The target is ferredoxin from Halobacteria.

Target sequence: MYDVTFHLEDATETVEIAPDEYVLEAAERADLDLPHSCRSGMCTSCVGELLEGELDGSEGTALPADRAADGYVLLCCAVPLADCEIRVGERVQNELLGLDAR

Starting antibody Fv, numbered sequentially along each chain: VH: QVQLVESGGNVVQPGRSLRLSCTASGFTFSKFAMHWVRQAPDKGLEWVAIIWFDGGDKFYADSVKGRFTISRDNSKDTLYLQMNSLRAEDTAVYYCAKDKWAVVMSRRPGVWGQGTTVTVSS VL: DIQMTQSPSTLSASVGDRVTITCRASQSIENRLAWYQQKPGKAPKLLIYKADRLRSGVPSRFSGSGSGTEFTLTISGLQPDDFATYYCQQSDEQATFGQGTKVEIK

Structure prediction before any mutation:
Amino acid sequence: MYDVTFHLEDATETVEIAPDEYVLEAAERADLDLPHSCRSGMCTSCVGELLEGELDGSEGTALPADRAADGYVLLCCAVPLADCEIRVGERVQNELLGLDAR
Amino acid sequence: QVQLVESGGNVVQPGRSLRLSCTASGFTFSKFAMHWVRQAPDKGLEWVAIIWFDGGDKFYADSVKGRFTISRDNSKDTLYLQMNSLRAEDTAVYYCAKDKWAVVMSRRPGVWGQGTTVTVSS
Amino acid sequence: DIQMTQSPSTLSASVGDRVTITCRASQSIENRLAWYQQKPGKAPKLLIYKADRLRSGVPSRFSGSGSGTEFTLTISGLQPDDFATYYCQQSDEQATFGQGTKVEIK
Repeated sequence: MYDVTFHLEDATETVEIAPDEYVLEAAERADLDLPHSCRSGMCTSCVGELLEGELDGSEGTALPADRAADGYVLLCCAVPLADCEIRVGERVQNELLGLDAR
Repeated sequence: QVQLVESGGNVVQPGRSLRLSCTASGFTFSKFAMHWVRQAPDKGLEWVAIIWFDGGDKFYADSVKGRFTISRDNSKDTLYLQMNSLRAEDTAVYYCAKDKWAVVMSRRPGVWGQGTTVTVSS
Repeated sequence: DIQMTQSPSTLSASVGDRVTITCRASQSIENRLAWYQQKPGKAPKLLIYKADRLRSGVPSRFSGSGSGTEFTLTISGLQPDDFATYYCQQSDEQATFGQGTKVEIK
């Protein structure tokens, strides 16, 4: 339904994701190995940064509201609302945690 | 394609009321916070109000608080601005805008309509 | 309210020039700064968000930098389409805009 482009450190990959399909699950179906742990929105291991497009990440309760306003989203419980470009990988979580240390 | 179309701008006397509308298409309206932003003739941009995606939370600039009411009808994909007790300084082009991100309040107007003109003069 | 101050108010430049616009916030807003372009009679367009993130479709000659209280928009190799008014906008609290910078043809 929607084309979701994942920006890895050295590559990009595009996956077609249904509007009711969680982004992390769709990435795994396409053999992308994205960071994750709880898969329920109770931790930040699956965080991505939305660069373009629209996601509904409202199920991700571990993510602070000000970080969500900055475009961070928990991919294990987010669904696409449009074609998206998402930055992914362990560096995104590291950025989130560094911003929280302030 | 995201489209926002404002309407309801008019010429009115001070103390009167107007209701602006903004019809949305090309995105899931009910998932986004929406803004009103205005621009007086030959002046800069002034943020006016924001409303949460479900219509719950609303915030206003101090210059309009108590006089203007933002609202939305998600079944009609329409945003509203009720403007009461209008003053000369409310004269402006009024834009509606979609917030940048879904289901958050990022406070970044992303896509803007073309605006509707409100003139308040005696 | 967080006040945003832009400089210069007006800037004259020629096609091909490198143009720099500065925006200062009255308190730290981290990287929560956006840049908009507005042409006469048109609605503003979002160019840059989070200080340095280009919106999809924005030409790479536009770049943003800064954090805390001081931010810069740079246009490298000005084109005829770039003559417009530019606004910064903070998103740390209730949105506020700078007063604008008009870029005019020399």

All structures and outcomes here are model predictions, untested by experiment.

The first design changes light R to N at position 32 and light Y to E at position 49. Light R32, in CDR-L1, forms salt bridges with target D66 and D70, while framework Y49 hydrogen-bonds to the backbone of target L51. Introduced into the starting antibody, our first parent, these mutations produce a predicted loss in binding. No reliable pose emerges. Removing a positive charge and adding a negative one probably suits this acidic surface poorly.

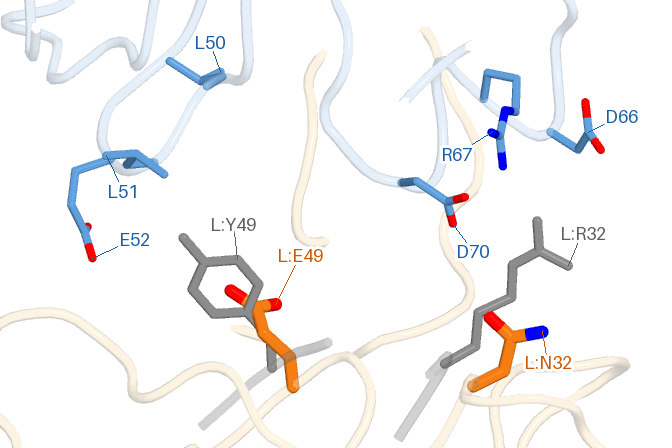
Light R to N at 32 and Y to E at 49 near target L51, D66 and D70, with old side chains gray, new ones orange and target residues blue. Here and below, any dashes link polar atoms that lie close in one sampled model; the discussion ignores those that don't recur across predictions.

Next come heavy W to Y at position 101 and light K to G at position 50. Heavy W101, in CDR-H3, rests on target L50 and G71; light K50 pairs with target E49 and hydrogen-bonds to the D70 backbone. The combination is likely beneficial for binding, and it becomes the parent. The tyrosine keeps the tryptophan's contacts and adds target A69 and D70. Glycine gives up the lysine's bonds, but target R102 now forms a salt bridge with light D52. Removing the lysine may make room for that arginine, though either mutation could carry the gain.

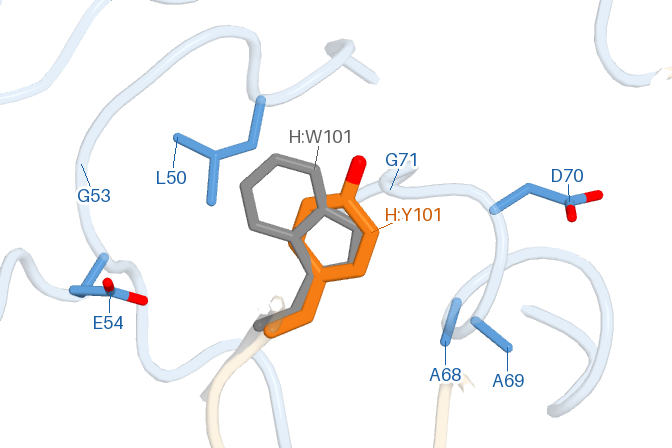
Heavy W to Y at 101 beside target L50, A69, D70 and G71.

Now consider light E to D at position 30 and light S to Y at position 91. Light E30 pairs with target R67, and S91 has no lasting contact. In silico, affinity declines relative to the parent. The aspartate loses the salt bridge, probably because it is too short, and the tyrosine only grazes target D70. Heavy R108 also loses its pairing with D70, and new bonds elsewhere apparently fail to compensate.

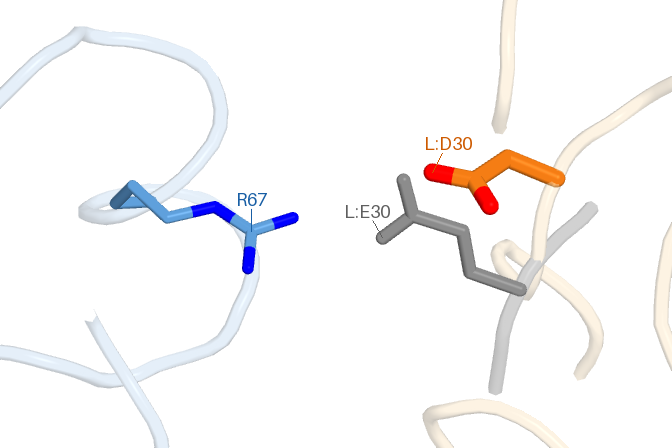
Light E to D at 30 near target R67.

The following design changes heavy D to E at position 57 and light R to Y at position 53. Heavy D57 makes no steady contact, whereas light R53 pairs with target E49 while lying near the like charges of R87 and R102. With these mutations, the complex is predicted to be much less stable. There is no dependable pose to inspect, but losing the E49 salt bridge is a plausible cause.

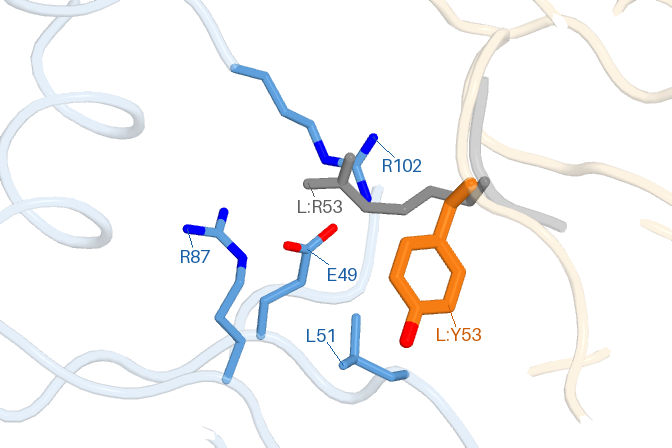
Light R to Y at 53 among target E49, L51, R87 and R102.

Take heavy V to T at position 103, heavy R to L at position 108 and light R to H at position 55. Heavy V103 lies against target S58, heavy R108 bonds to target D70 and the A69 backbone, and light R55 brushes target E52. Introduced into the parent, the set produces a predicted gain in binding and is carried forward. Threonine keeps the S58 contact and adds a hydrogen bond to target D56, while the leucine and histidine make no steady contact. A hydroxyl may suit this polar spot, but its share of the gain is unknown. Even the heavy R108 salt bridge appears dispensable.

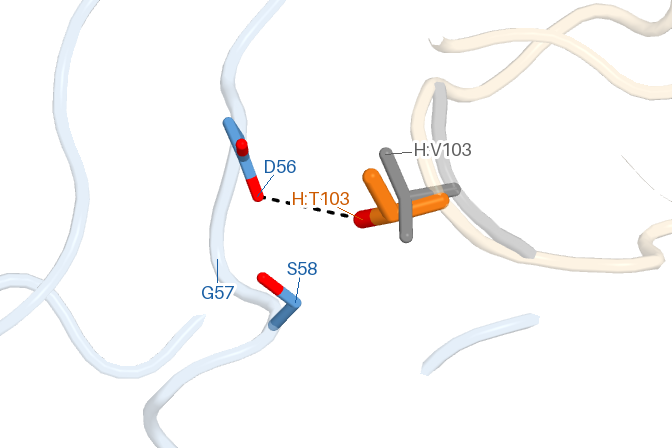
Heavy V to T at 103 beside target D56, G57 and S58.

The next mutations are heavy Y to G at position 101, heavy S to G at position 106 and light G to S at position 50. Heavy Y101 covers target L50 and A69 through G71, heavy S106 touches A69, and the light G50 backbone hydrogen-bonds to target R102. Together they are likely very detrimental to binding, and no convincing pose is found. The glycines remove packing surface and may loosen CDR-H3, while serine could crowd R102.

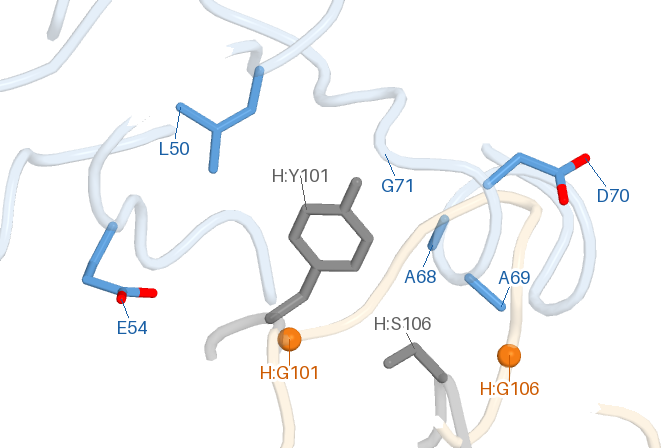
Heavy Y to G at 101 and S to G at 106, overlaid on the parent's pose near target L50, A69, D70 and G71.

Another design works within CDR-H3: heavy Y to W at position 101, T to G at position 103 and M to V at position 105. Heavy Y101 fills the patch around target L50, T103 contacts target D56 and S58, and M105 grazes target A69. In silico, affinity falls far below the parent's. Tryptophan still packs and hydrogen-bonds to the A69 backbone, though it misses D70, and valine grazes A69 as methionine did. Glycine loses the threonine's contacts, and neighboring heavy V104 comes off A69. A more flexible loop tip may explain much of the loss.

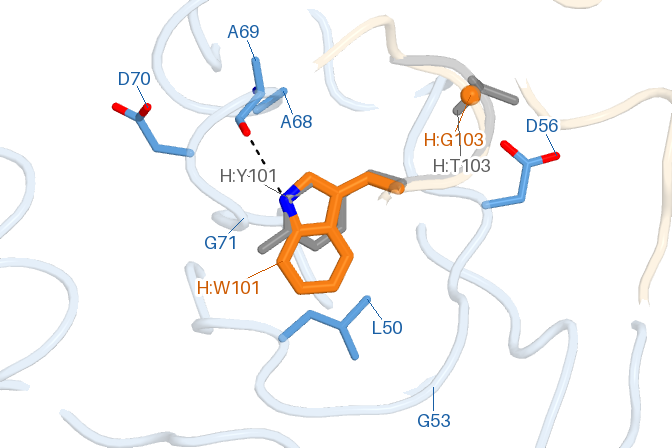
Heavy Y to W at 101 and T to G at 103 near target L50, D56, A69 and G71.

We turn to heavy F to L at position 32 with light R to N at position 32. The phenylalanine, in CDR-H1, rests on target E54, and the arginine pairs with target D66 and D70. If the binder acquires both mutations, the complex is expected to be far less stable. No pose is trustworthy. Asparagine cannot replace the arginine's charge or reach, although this design alone cannot clear the leucine.

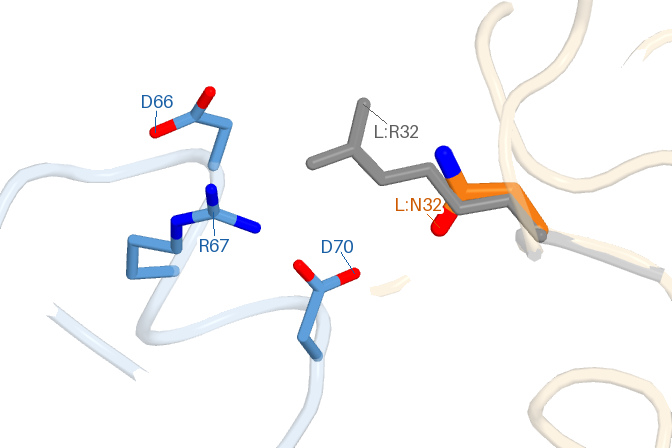
Light R to N at 32, overlaid on the parent's pose near target D66, R67 and D70.

Heavy F to L at position 32 is then paired with light N to F at position 31. Heavy F32 contacts target E54, while light N31 only skims target D70 and R102. Introduced into the parent, this pair produces a predicted gain in binding and becomes the new parent. Leucine keeps the E54 contact, heavy A102 joins it there, and heavy T103 loses its hydrogen bond to target D56. The new light F31 packs against D70 and R102, plausibly because a broad ring can lie along these side chains. Since the leucine is tolerated here, suspicion for the previous loss falls on replacing light R32.

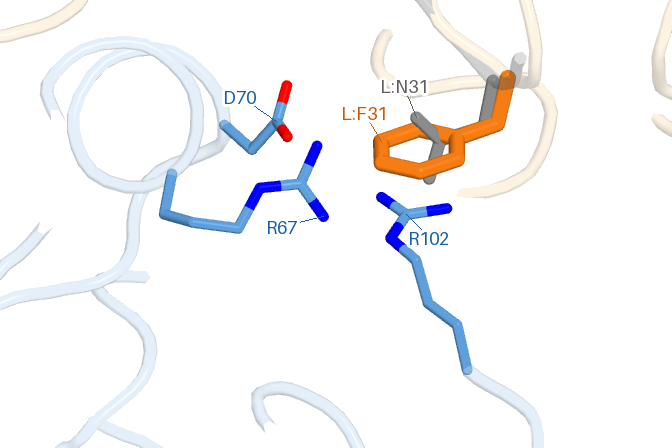
Light N to F at 31 near target R67, D70 and R102.

Next, light R to Y at position 53 accompanies light H to R at position 55. Light R53 pairs with target E49, and H55 has no steady partner. These mutations are likely detrimental to binding relative to the parent. Yet tyrosine hydrogen-bonds to target E49, R87 and R102, and the restored arginine forms a salt bridge with target E52. The contacts do not readily explain the loss, unless the charged pairing with E49 outweighs them.

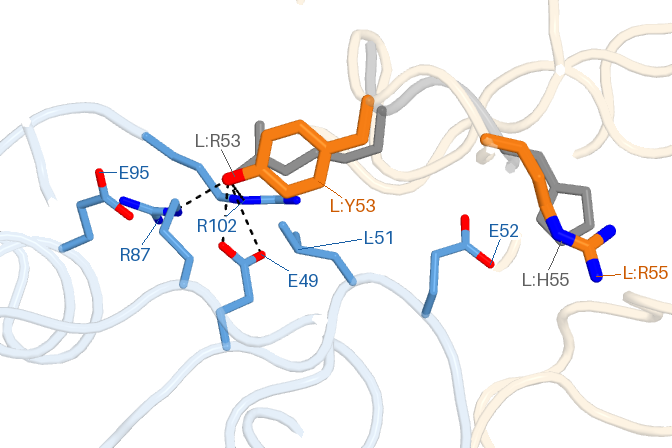
Light R to Y at 53 and H to R at 55 near target E49, E52, R87 and R102.

Now take heavy S to R at position 106 and light R to Y at position 32. The serine sits against target A69, and the arginine, in this parent, pairs with target D70. In silico, affinity drops sharply, and the binder has no well-defined pose. Tyrosine cannot form the salt bridge, and arginine may be too bulky for the serine's place.

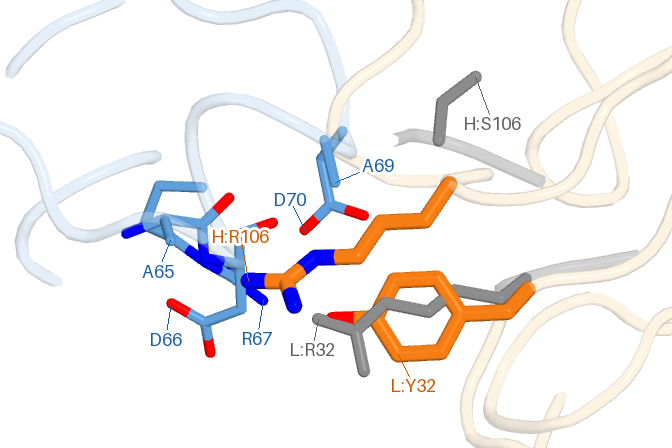
Light R to Y at 32 and heavy S to R at 106, overlaid on the parent's pose near target D66, A69 and D70.

The next design combines heavy Y to F at position 101 with light R to L at position 32. Both original residues contact target D70, the tyrosine by packing and the arginine by charge. With these mutations, the complex is predicted to be much less stable. No reliable pose results. Phenylalanine removes only a hydroxyl, so the lost positive charge is the likelier cause.

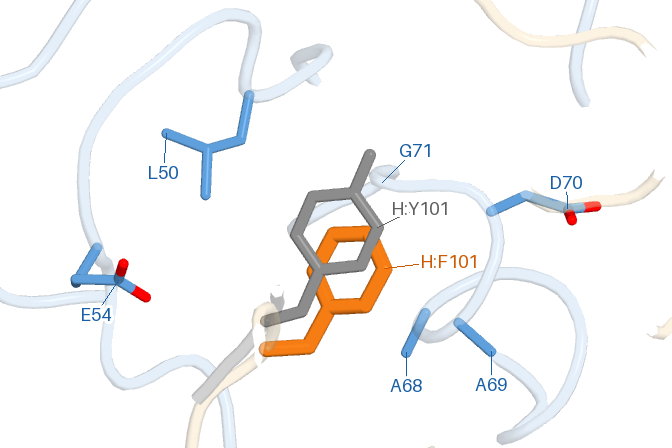
Heavy Y to F at 101 near target L50, A69, D70 and G71.

Consider heavy A to M at position 102, light R to A at position 53 and light S to R at position 56. These residues contact target E54, E49 and E52, respectively. Introduced into the parent, the mutations produce a large predicted loss in binding, with no credible pose. Alanine removes the E49 salt bridge, and the longer side chains may crowd places where small ones fit.

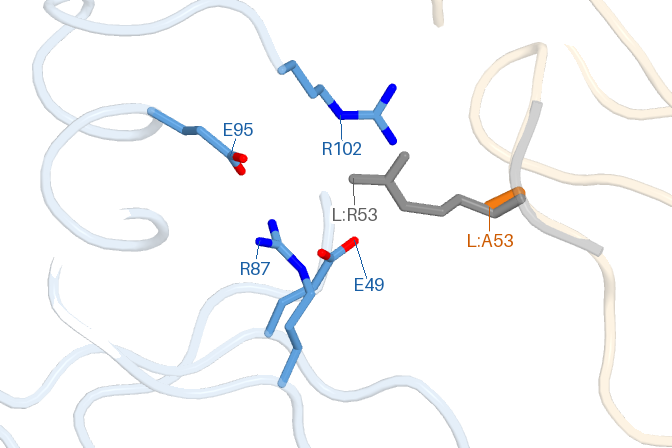
Light R to A at 53, overlaid on the parent's pose near target E49, R87 and R102.

Then come heavy Y to L at position 101 and light R to N at position 32, replacing the ring over target L50 and the charge beside target D70. The pair is likely very detrimental to binding, and the pose is uncertain. Leucine offers less flat surface than tyrosine, but the arginine's removal could account for the loss by itself.

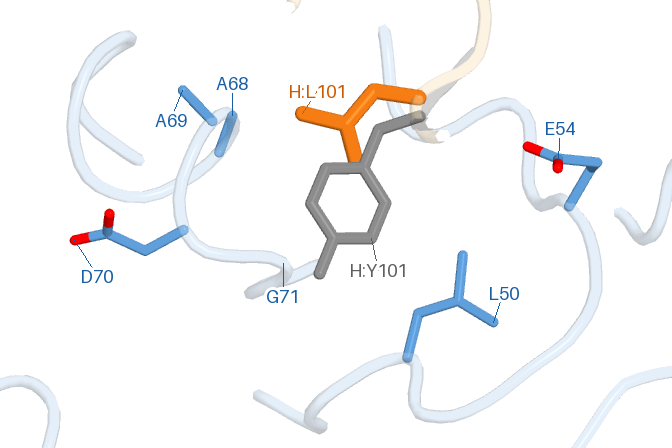
Heavy Y to L at 101 near target L50, A69, D70 and G71.

Another design changes heavy K to D at position 100, light F to V at position 31 and light G to D at position 50. Heavy K100 brushes target L51, G53 and E54; light F31 packs on target D70 and R102; and the light G50 backbone bonds to R102. In silico, affinity declines steeply, and no pose can be trusted. The aspartates probably bring repulsion near target E54, E49 and D70, while valine offers less packing surface than the ring.

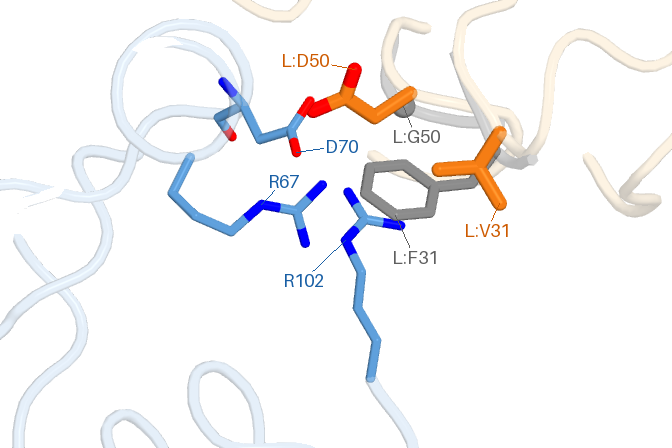
Light F to V at 31 and G to D at 50, overlaid on the parent's pose near target R67, D70 and R102.

Heavy K to R at position 31 comes with light R to L at position 32. The lysine pairs with target D56 and lies against L81, while the arginine pairs with target D70. Should the binder acquire these mutations, the complex is expected to be far less stable. Again there is no dependable pose. The heavy mutation preserves charge, which points toward light R32 once more.

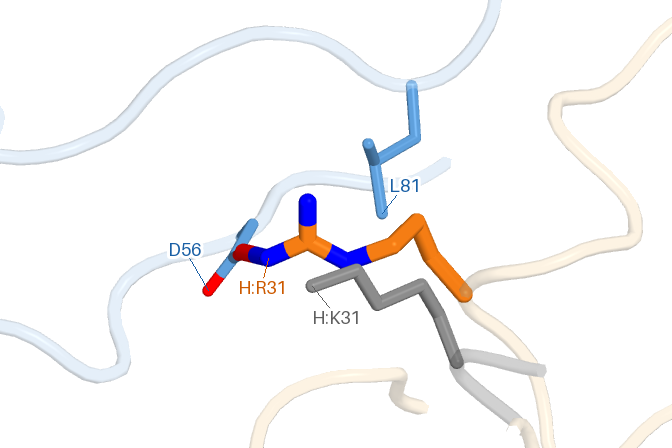
Heavy K to R at 31 near target D56 and L81.

The best design overall is the parent formed by heavy F to L at position 32 and light N to F at position 31. It also carries heavy Y101, T103 and L108 and light G50 and H55. Its modelled interface is confident, and it is predicted to bind far better than the starting antibody.

Final sequence: VH: QVQLVESGGNVVQPGRSLRLSCTASGFTFSKLAMHWVRQAPDKGLEWVAIIWFDGGDKFYADSVKGRFTISRDNSKDTLYLQMNSLRAEDTAVYYCAKDKYATVMSRLPGVWGQGTTVTVSS VL: DIQMTQSPSTLSASVGDRVTITCRASQSIEFRLAWYQQKPGKAPKLLIYGADRLHSGVPSRFSGSGSGTEFTLTISGLQPDDFATYYCQQSDEQATFGQGTKVEIK

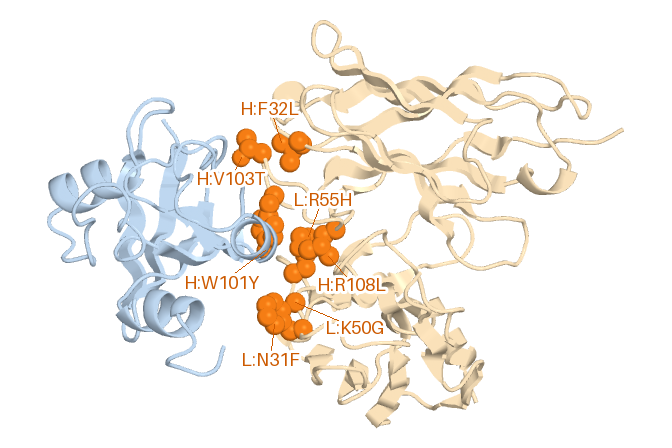
The final complex, with the target pale blue, the binder pale orange and side chains that differ from the start as orange spheres.

For this target, the predictions favor positive charges placed against particular acids: light R32 at target D70 and light R53 at target E49. Every design replacing either fares worse, although always alongside other mutations. Heavy K31 and K98 likewise pair with target D56 and E54, though their importance is not isolated.

They also favor an aromatic ring at heavy 101, tyrosine in the best design, over target L50 and A69 through G71, supported by compact side chains at heavy 102, 103, 104 and 106. Around target R102, the favored arrangement is a ring at light 31, glycine at light 50 and an acid at light 52. The predictions argue against new glycines in CDR-H3, bulk at its small contact positions, added negative charge facing the target's acids, and judging a design by its contacts alone.